A binder for this site on the putative VP5 protein of Microviridae had to satisfy two kinds of chemistry at once. One target helix displayed methionine and leucine side chains, which favor burial, beside an arginine and a glutamate, which need polar partners if they lose their water.

Target sequence: MRLEKEMVPLRLYSIYDSKAEQFSPPQVYHNDMLALRAFEGIVNDDKMLIKKYPEDFTLYYVGNLGDSDGRYYVENCDESRIPVMVGRAIEYVQTVDNDSTK

Starting nanobody (VHH) sequence: QWQLVESGGGLVQAGGSLRLSCTASGRTLSNYLIGWYRQTAGNEREWVAYILIAGRAFYADSVKGRFTISRDNAKNTVYLQMNSLKPEDTAVYYCAADDGDKPPSYYEIEYLSWGQGTPVTVSS

The two are predicted to dock like this:
């Protein structure tokens, strides 16, 4: 009997910059939890502009890559439903406990 | 050197509630993502809940609606509130800390530290 794990697609996530009107190169995660865990780290990286302008950045699911055939597809075969908002950077930026915020 | 400590486990009747606590000596948990896991006499640890630094929470289907993970940064503690407990919830419960520095792999999170576990028994 063939195992169901051969049918697991790679989920693609991209950060949209509303000022640049551009999506980032995508990252691959198994689910939204892992993608949001990675996004929270990126949002709070002091080397990135996202922390400074979090209102401009949003994490989206943008489709799947088939891990056995390399083809792009969208779950439920409904391309009109992508990109799907997963989280806004403003919701994940940490409040800094220094004098600049108080 | 760095160790997580779980507490709050015990014996409780089905339908009852318990609140587990996860604390750390010498470290501030507000900078860590925290997962709760449980393990029965069967074998593998089972994921239960996960909380981001921002406070967004995720739950296994088997506990959704009954368990709530939360953090209280003022007390340097992450809680797992367990309501409507069932005998199937009987396990040793562990918390684990993730610092978020490395991106996760496609499949999993690599934790820096685990607690020793707190046993929970739910009687019929």
């Amino acid at each position: 009997m063939r195992l169901e794990k051969e049918m697991v697609p790679l989920r693609l996530y991209s950060i949209y910059d509303s000022k640049a009107e551009q999506f980032s190169p995508p990252q691959v995660y198994h689910n939204d939890m892992l993608a949001l865990r990675a996004f929270e780290g990126i949002v709070n990286d002091d080397k990135m502009l996202i922390k400074k302008y979090p209102e401009d950045f949003t994490l989206y699911y943008v489709g799947n890559l088939g891990d056995s055939d390399g083809r792009y597809y969208v779950e439920n075969c409904d391309e009109s439903r992508i990109p799907v908002m997963v989280g806004r950077a403003i919701e994940y930026v940490q409040t800094v406990d220094n004098d600049s915020t108080k | 050197q760095w160790q997580l400590v779980e507490s709050g486990g015990g014996l409780v009747q089905a339908g009852g509630s318990l609140r587990l606590s996860c604390t750390a000596s010498g470290r501030t948990l507000s900078n860590y993502l925290i997962g709760w896991y449980r393990q029965t006499a069967g074998n593998e640890r089972e994921w239960v809940a996960y909380i981001l630094i921002a406070g967004r929470a995720f739950y296994a289907d088997s506990v959704k609606g009954r368990f709530t993970i939360s953090r209280d940064n003022a007390k340097n503690t992450v809680y797992l509130q367990m309501n409507s407990l069932k005998p199937e919830d009987t396990a040793v419960y562990y918390c684990a800390a993730d610092d978020g520095d490395k991106p996760p792999s496609y499949y999993e999170i690599e934790y820096l530290s685990w607690g020793q576990g707190t046993p929970v028994t739910v009687s019929s």

Every structure here was modelled, and every verdict on binding was a prediction drawn from the modelled interface, not a measurement. Residues are numbered sequentially along each chain, not by an antibody scheme. All substitutions were in the binder, and each mutant was built from and compared with the best design so far, called the template.

## Mutant 1: Ala54Gly

Ala54 in CDR2 rested against target Tyr92 and hydrogen-bonded through its backbone to target Glu40. The Ala54Gly mutant was predicted to associate less readily than the template and was dropped. It gave no reliable pose, but glycine may have removed a useful methyl group and loosened the loop.

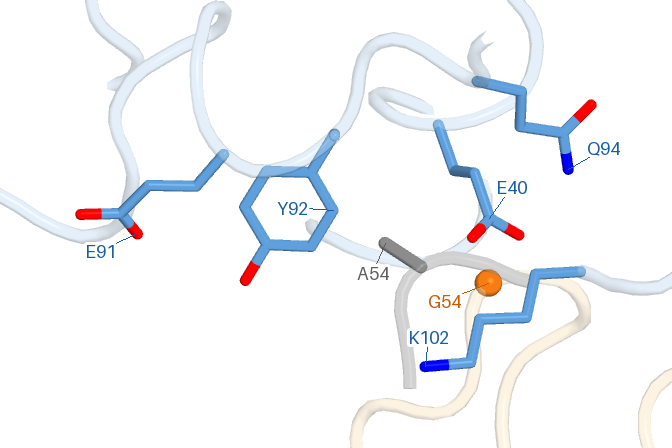
Ala54Gly near target Glu40 and Tyr92, with the old side chain gray, the new one orange and target residues blue. Throughout, dashed lines are the polar contacts of just the one model drawn; only those that persist from model to model count as bonds in the text.

## Mutant 2: Arg56Asn

Arg56 in CDR2 hydrogen-bonded to target Tyr92 and the backbone of target Val86. For Arg56Asn, the model expected binding to fall, so the template stood. The mutant could not be placed with confidence; asparagine was perhaps too short to reach those partners.

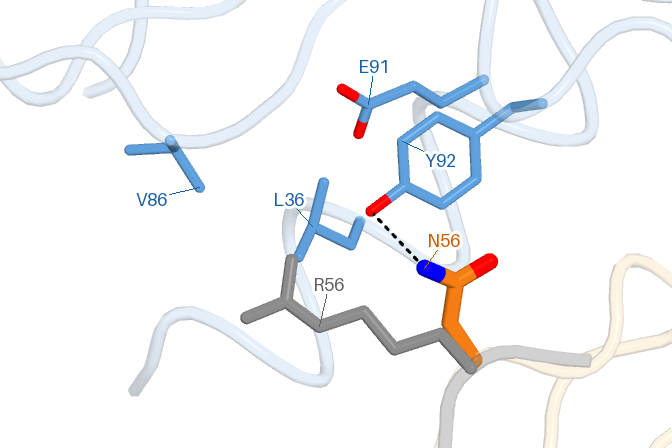
Arg56Asn near target Leu36, Val86, Glu91 and Tyr92.

## Mutant 3: Ile53Arg, Ala54Gly, Tyr106Ile

Ile53 in CDR2 lay against target Glu40 and Gln94, and Ala54 against target Tyr92. Tyr106 in CDR3 covered target Leu10 and Val28 through His30, with hydrogen bonds to Pro9 and His30. Relative to the template, this mutant was predicted to bind far worse and was discarded. No trustworthy pose emerged. Ala54Gly had been unfavorable alone, but the shares of the other two could not be separated.

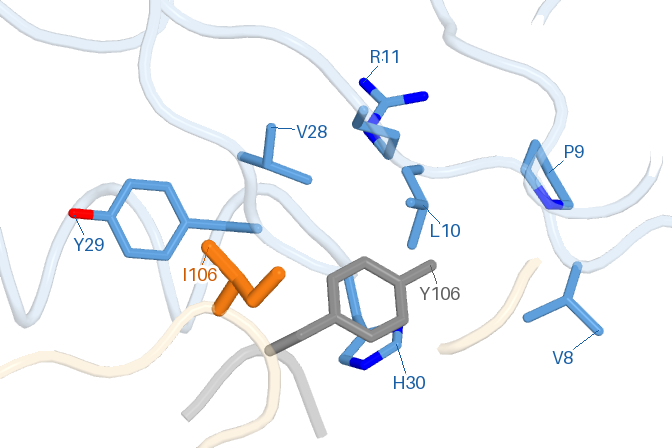
Tyr106Ile near target Pro9, Leu10, Val28, Tyr29 and His30.

## Mutant 4: Ile53Arg

Besides touching target Glu40 and Gln94, Ile53 made a backbone hydrogen bond to that glutamate. Ile53Arg alone was a predicted improvement and became the template. Arginine kept these contacts and added a salt bridge to target Glu40, probably helping because its aliphatic stem could still pack while its tip paired with the acid.

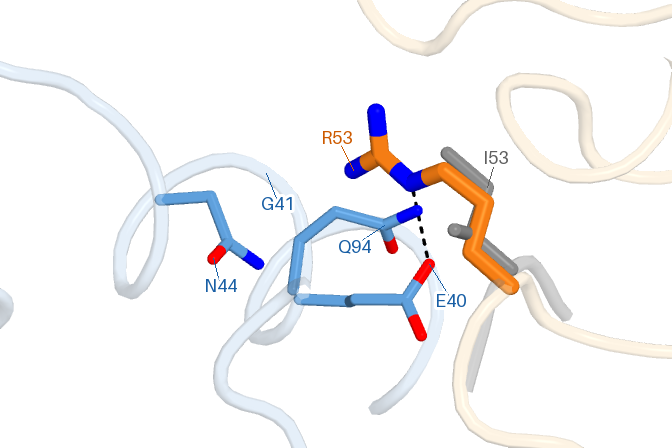
Ile53Arg near target Glu40, Asn44 and Gln94.

## Mutant 5: Asn31Ser, Tyr50Glu, Arg56Met

Asn31 in CDR1 grazed target Asp99, Tyr50 in CDR2 lay on target Met33 and Arg37, and Arg56 hydrogen-bonded to target Tyr92. The mutant bound far worse in the prediction and was rejected.

Ser31 hydrogen-bonded to target Asp99 and Glu50 formed a salt bridge with target Arg37, while Met56 merely leaned on target Tyr92. Binder Leu52 lost target Leu36, and binder Lys102 and Pro104 lost target Arg37. The new polar contacts apparently could not repay the lost packing and hydrogen bonds.

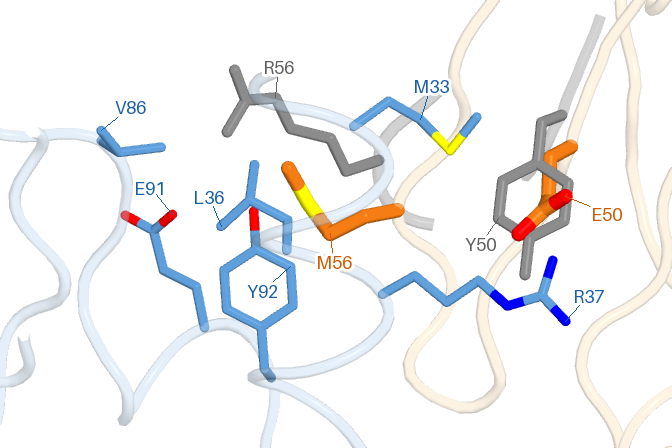
Arg56Met and Tyr50Glu near target Met33, Arg37 and Tyr92.

## Mutant 6: Asn31Leu, Arg53Thr

Asn31 had only brushed target Asp99, whereas Arg53 held the salt bridge to target Glu40. This mutant was predicted to associate less readily than the template, which stayed. Thr53 hydrogen-bonded to target Glu40 and Gln94, and Leu31 reached target Asn98 and Lys102 at the chain's end. Neutral hydrogen bonds may have been a poor exchange for arginine's charge and packing, though neither substitution was isolated.

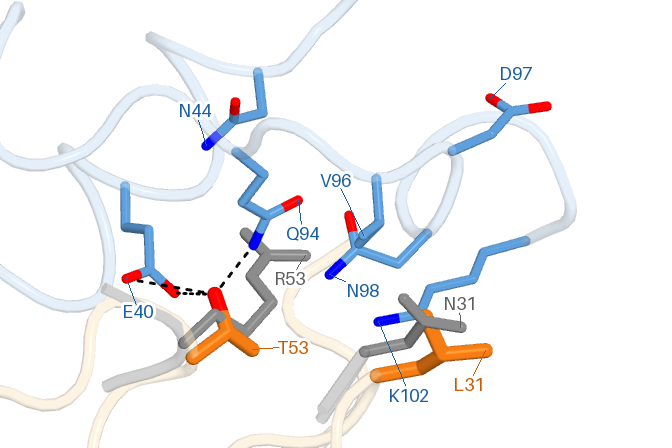
Arg53Thr and Asn31Leu near target Glu40, Gln94, Asn98 and Lys102.

## Mutant 7: Tyr107Leu, Ile109Glu

In CDR3, Tyr107 skimmed target His30 and Leu34, and Ile109 sat against target Leu34 and Arg37. For this pair, the model expected binding to fall, and neither was kept. Leu107 still skimmed target Leu34, Glu109 found no stable partner, and binder Tyr106 slipped off target Leu10 and Val28. A carboxylate probably suited the leucine surface poorly.

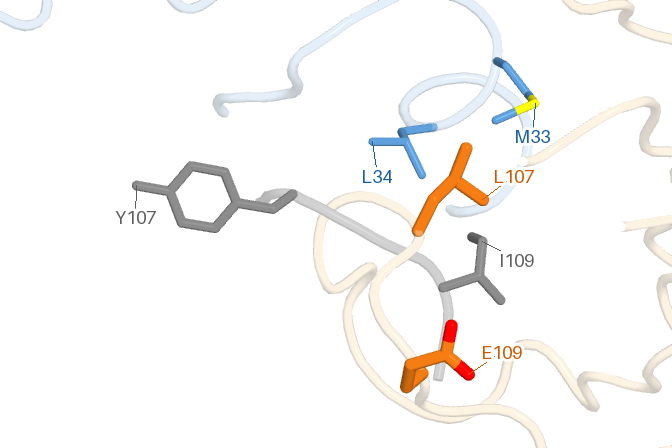
Tyr107Leu and Ile109Glu near target Met33 and Leu34, with the old binder laid onto the new pose.

## Mutant 8: Gly100Ala, Tyr106Arg

Gly100 in CDR3 lightly touched target Arg37 and Gly41. Tyr106 spread over target Pro9, Leu10, Val28 and Tyr29, and shared a main-chain hydrogen bond with His30. Relative to the template, the mutant was predicted to bind better, and both substitutions were carried forward.

Arg106 kept only the target Val28 contact and the main-chain bond, and Ala100 remained marginal. However, the backbone of binder Asp99 now bonded to target Arg37, and binder Tyr107 reached target Leu10. The gain may have come from the loop settling differently.

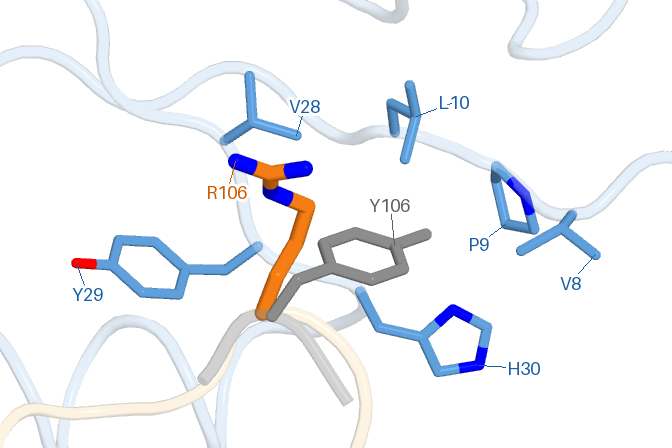
Tyr106Arg near target Leu10, Val28, Tyr29 and His30.

## Mutant 9: Phe58Leu

Phe58 in CDR2 covered target Met33 and Leu36. Phe58Leu was a large predicted setback, and phenylalanine stayed. Leucine touched the same two residues, and although binder Leu52 lost target Leu36, other contacts appeared. The contacts did not explain so large a loss; perhaps the broad ring filled this patch more completely.

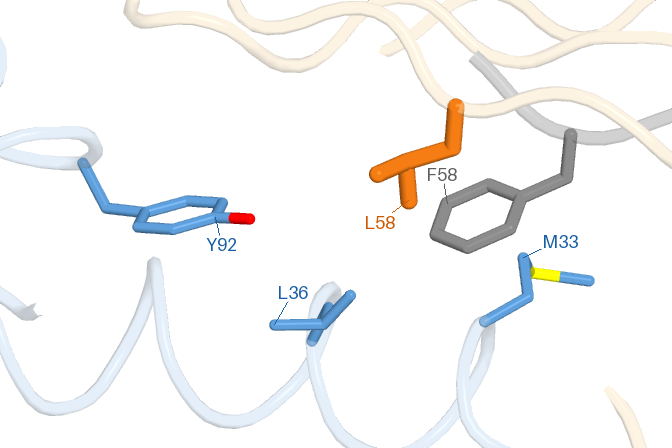
Phe58Leu near target Met33, Leu36 and Tyr92.

## Mutant 10: Asn31Gly, Leu33Phe, Tyr50Met

Asn31 grazed target Asn98, Leu33 in CDR1 pressed on target Arg37, and Tyr50 spanned target Met33 and Arg37. The mutant bound far worse by computation and was set aside. Without a dependable pose the cause remained open, although both mutants that had removed Tyr50 fared very badly.

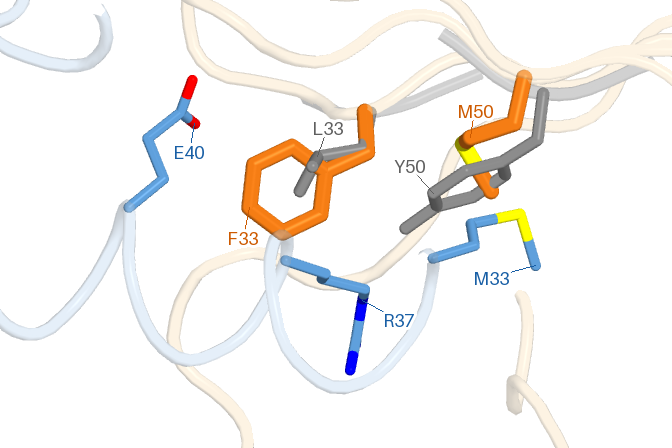
Tyr50Met and Leu33Phe near target Met33, Arg37 and Glu40.

## Mutant 11: Leu33His, Phe58Leu, Arg106Ile

Leu33 touched target Arg37, Phe58 target Met33 and Leu36, and Arg106 target Val28 and the His30 backbone. This mutant was expected to associate less readily than the template and was dropped. His33 and Leu58 kept the old partners, while Ile106 exchanged target Val28 for Leu10 and retained the main-chain bond. Phe58Leu was the likeliest cause, given its effect alone.

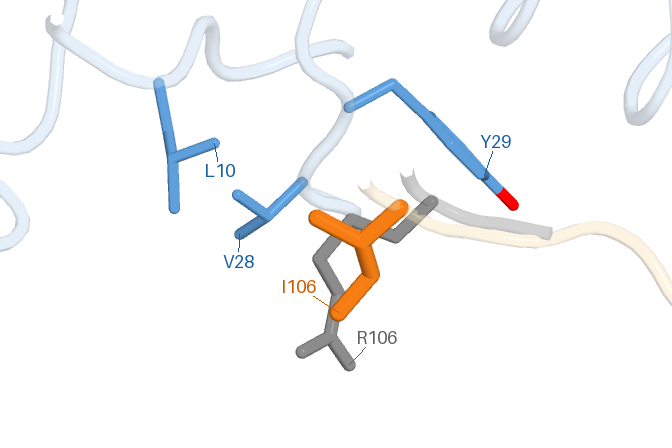
Arg106Ile near target Leu10, Val28 and Tyr29.

## Mutant 12: Lys102Tyr

Binder Lys102 in CDR3 hydrogen-bonded through its backbone to target Arg37. For Lys102Tyr, the model expected binding to fall sharply, so lysine remained. No convincing pose was found. A backbone bond needs no particular side chain, so the bulky ring may instead have disturbed the loop's shape.

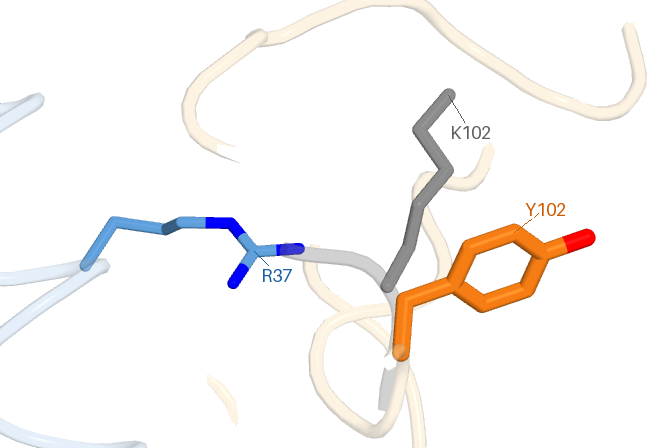
Lys102Tyr near target Arg37, with the mutant laid onto the template's pose.

## Mutant 13: Asn31His, Lys102Glu, Arg106His

Asn31 brushed target Asn98, binder Lys102 bonded to target Arg37, and Arg106 met target Val28 and His30. Relative to the template, the mutant was predicted to bind about the same and was not adopted. His31 stayed peripheral, and His106 kept both partners while adding a hydrogen bond to the target Val28 backbone. Glu102 preserved the backbone bond to target Arg37, suggesting that loop geometry mattered more there than charge.

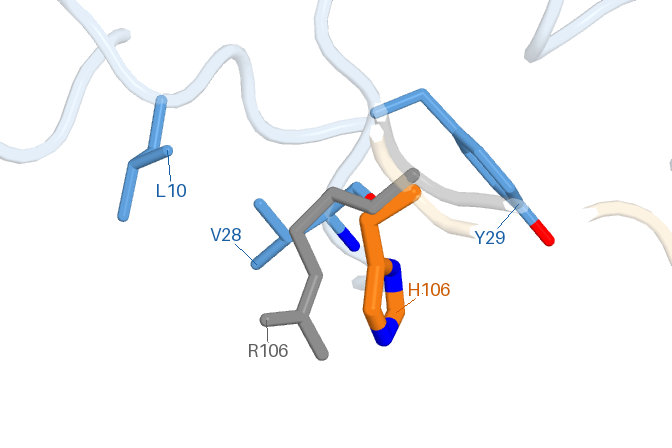
Arg106His near target Leu10, Val28 and Tyr29.

## Mutant 14: Leu33Phe, Ala100Gly, Arg106Tyr

Leu33 rested on target Arg37, Ala100 grazed it, and Arg106 met target Val28 and His30. Leu33Phe with the two reversions was predicted to be a wash, leaving the template unchanged. Phe33 reached target Glu40 as well as Arg37, Tyr106 kept only the main-chain bond, and binder Asp99 lost its bond to target Arg37. Wider packing at position 33 may have offset the reversions.

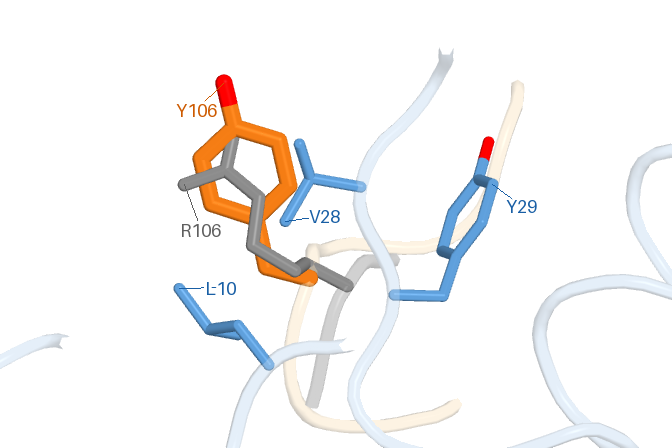
Arg106Tyr near target Leu10, Val28 and Tyr29.

## Mutant 15: Phe58Val, Ser105Val

Phe58 lay over target Met33 and Leu36, while Ser105 in CDR3 scarcely reached target Tyr29 and Leu34. The mutant bound far worse in the model and was discarded. Its pose was uncertain. Losing the ring at position 58 was again a plausible cause, although Ser105Val could have contributed.

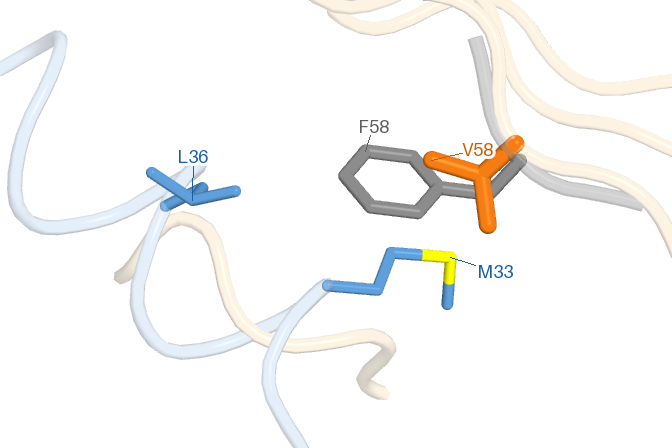
Phe58Val near target Met33 and Leu36, with the mutant laid onto the template's pose.

## Mutant 16: Leu33His, Arg106Pro, Tyr107Thr

Leu33 contacted target Arg37, Arg106 target Val28 and His30, and Tyr107 target Leu10. This mutant was predicted to associate more readily than the template and replaced it.

His33 lay against target Arg37 and Glu40, while Thr107 only brushed target His30 and Leu34. Pro106 met target Tyr29 and kept the main-chain bond to His30, which proline can accept through its carbonyl. Target Glu40 lost its contact with binder Leu52 and its bond to the Arg53 backbone. Proline may have stiffened the loop in a useful shape, but no substitution could be credited alone.

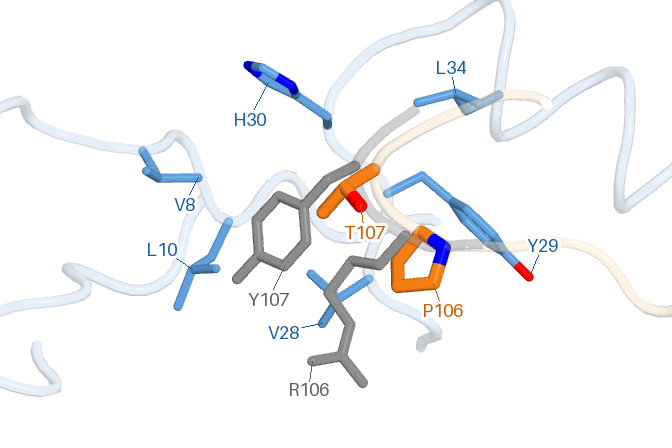
Arg106Pro and Tyr107Thr near target Leu10, Tyr29, His30 and Leu34.

## What the target wanted

Mutant 16 was the best design overall, with a confidently modelled interface and far better predicted binding than the start. It carried Leu33His, Ile53Arg, Gly100Ala, Tyr106Pro and Tyr107Thr.

Final sequence: QWQLVESGGGLVQAGGSLRLSCTASGRTLSNYHIGWYRQTAGNEREWVAYILRAGRAFYADSVKGRFTISRDNAKNTVYLQMNSLKPEDTAVYYCAADDADKPPSPTEIEYLSWGQGTPVTVSS

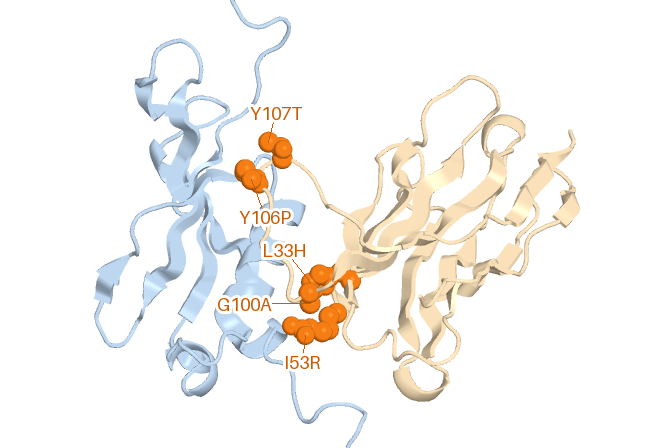
The final complex, with the target pale blue, the binder pale orange and side chains that differ from the start as orange spheres.

The predictions favored broad nonpolar cover for the target helix: binder Trp47, Tyr50 and Phe58 around target Met33, binder Leu52 and Phe58 on target Leu36, and binder Ile109 on target Leu34. The evidence was clearest for Phe58, while Trp47 and Leu52 were never varied. Beside target Tyr92, they preferred alanine to glycine at binder position 54, and a long hydrogen-bond donor, arginine, at 56.

They also favored matched charges, with binder Arg53 facing target Glu40. Target Arg37 was held by the binder's unvaried Asp98 and the backbones of its Asp99 and Lys102, and a ring at binder position 33 could touch both charged target residues. Binder position 106 accepted quite different side chains, with the main-chain bond to target His30 common to every confident pose.

The predictions went against smaller side chains at binder position 58 and tyrosine at 102, and, in combined mutants only, against replacing Tyr50 or putting an acid at 109. Extra polar contacts did not rescue designs that gave up packing on the helix.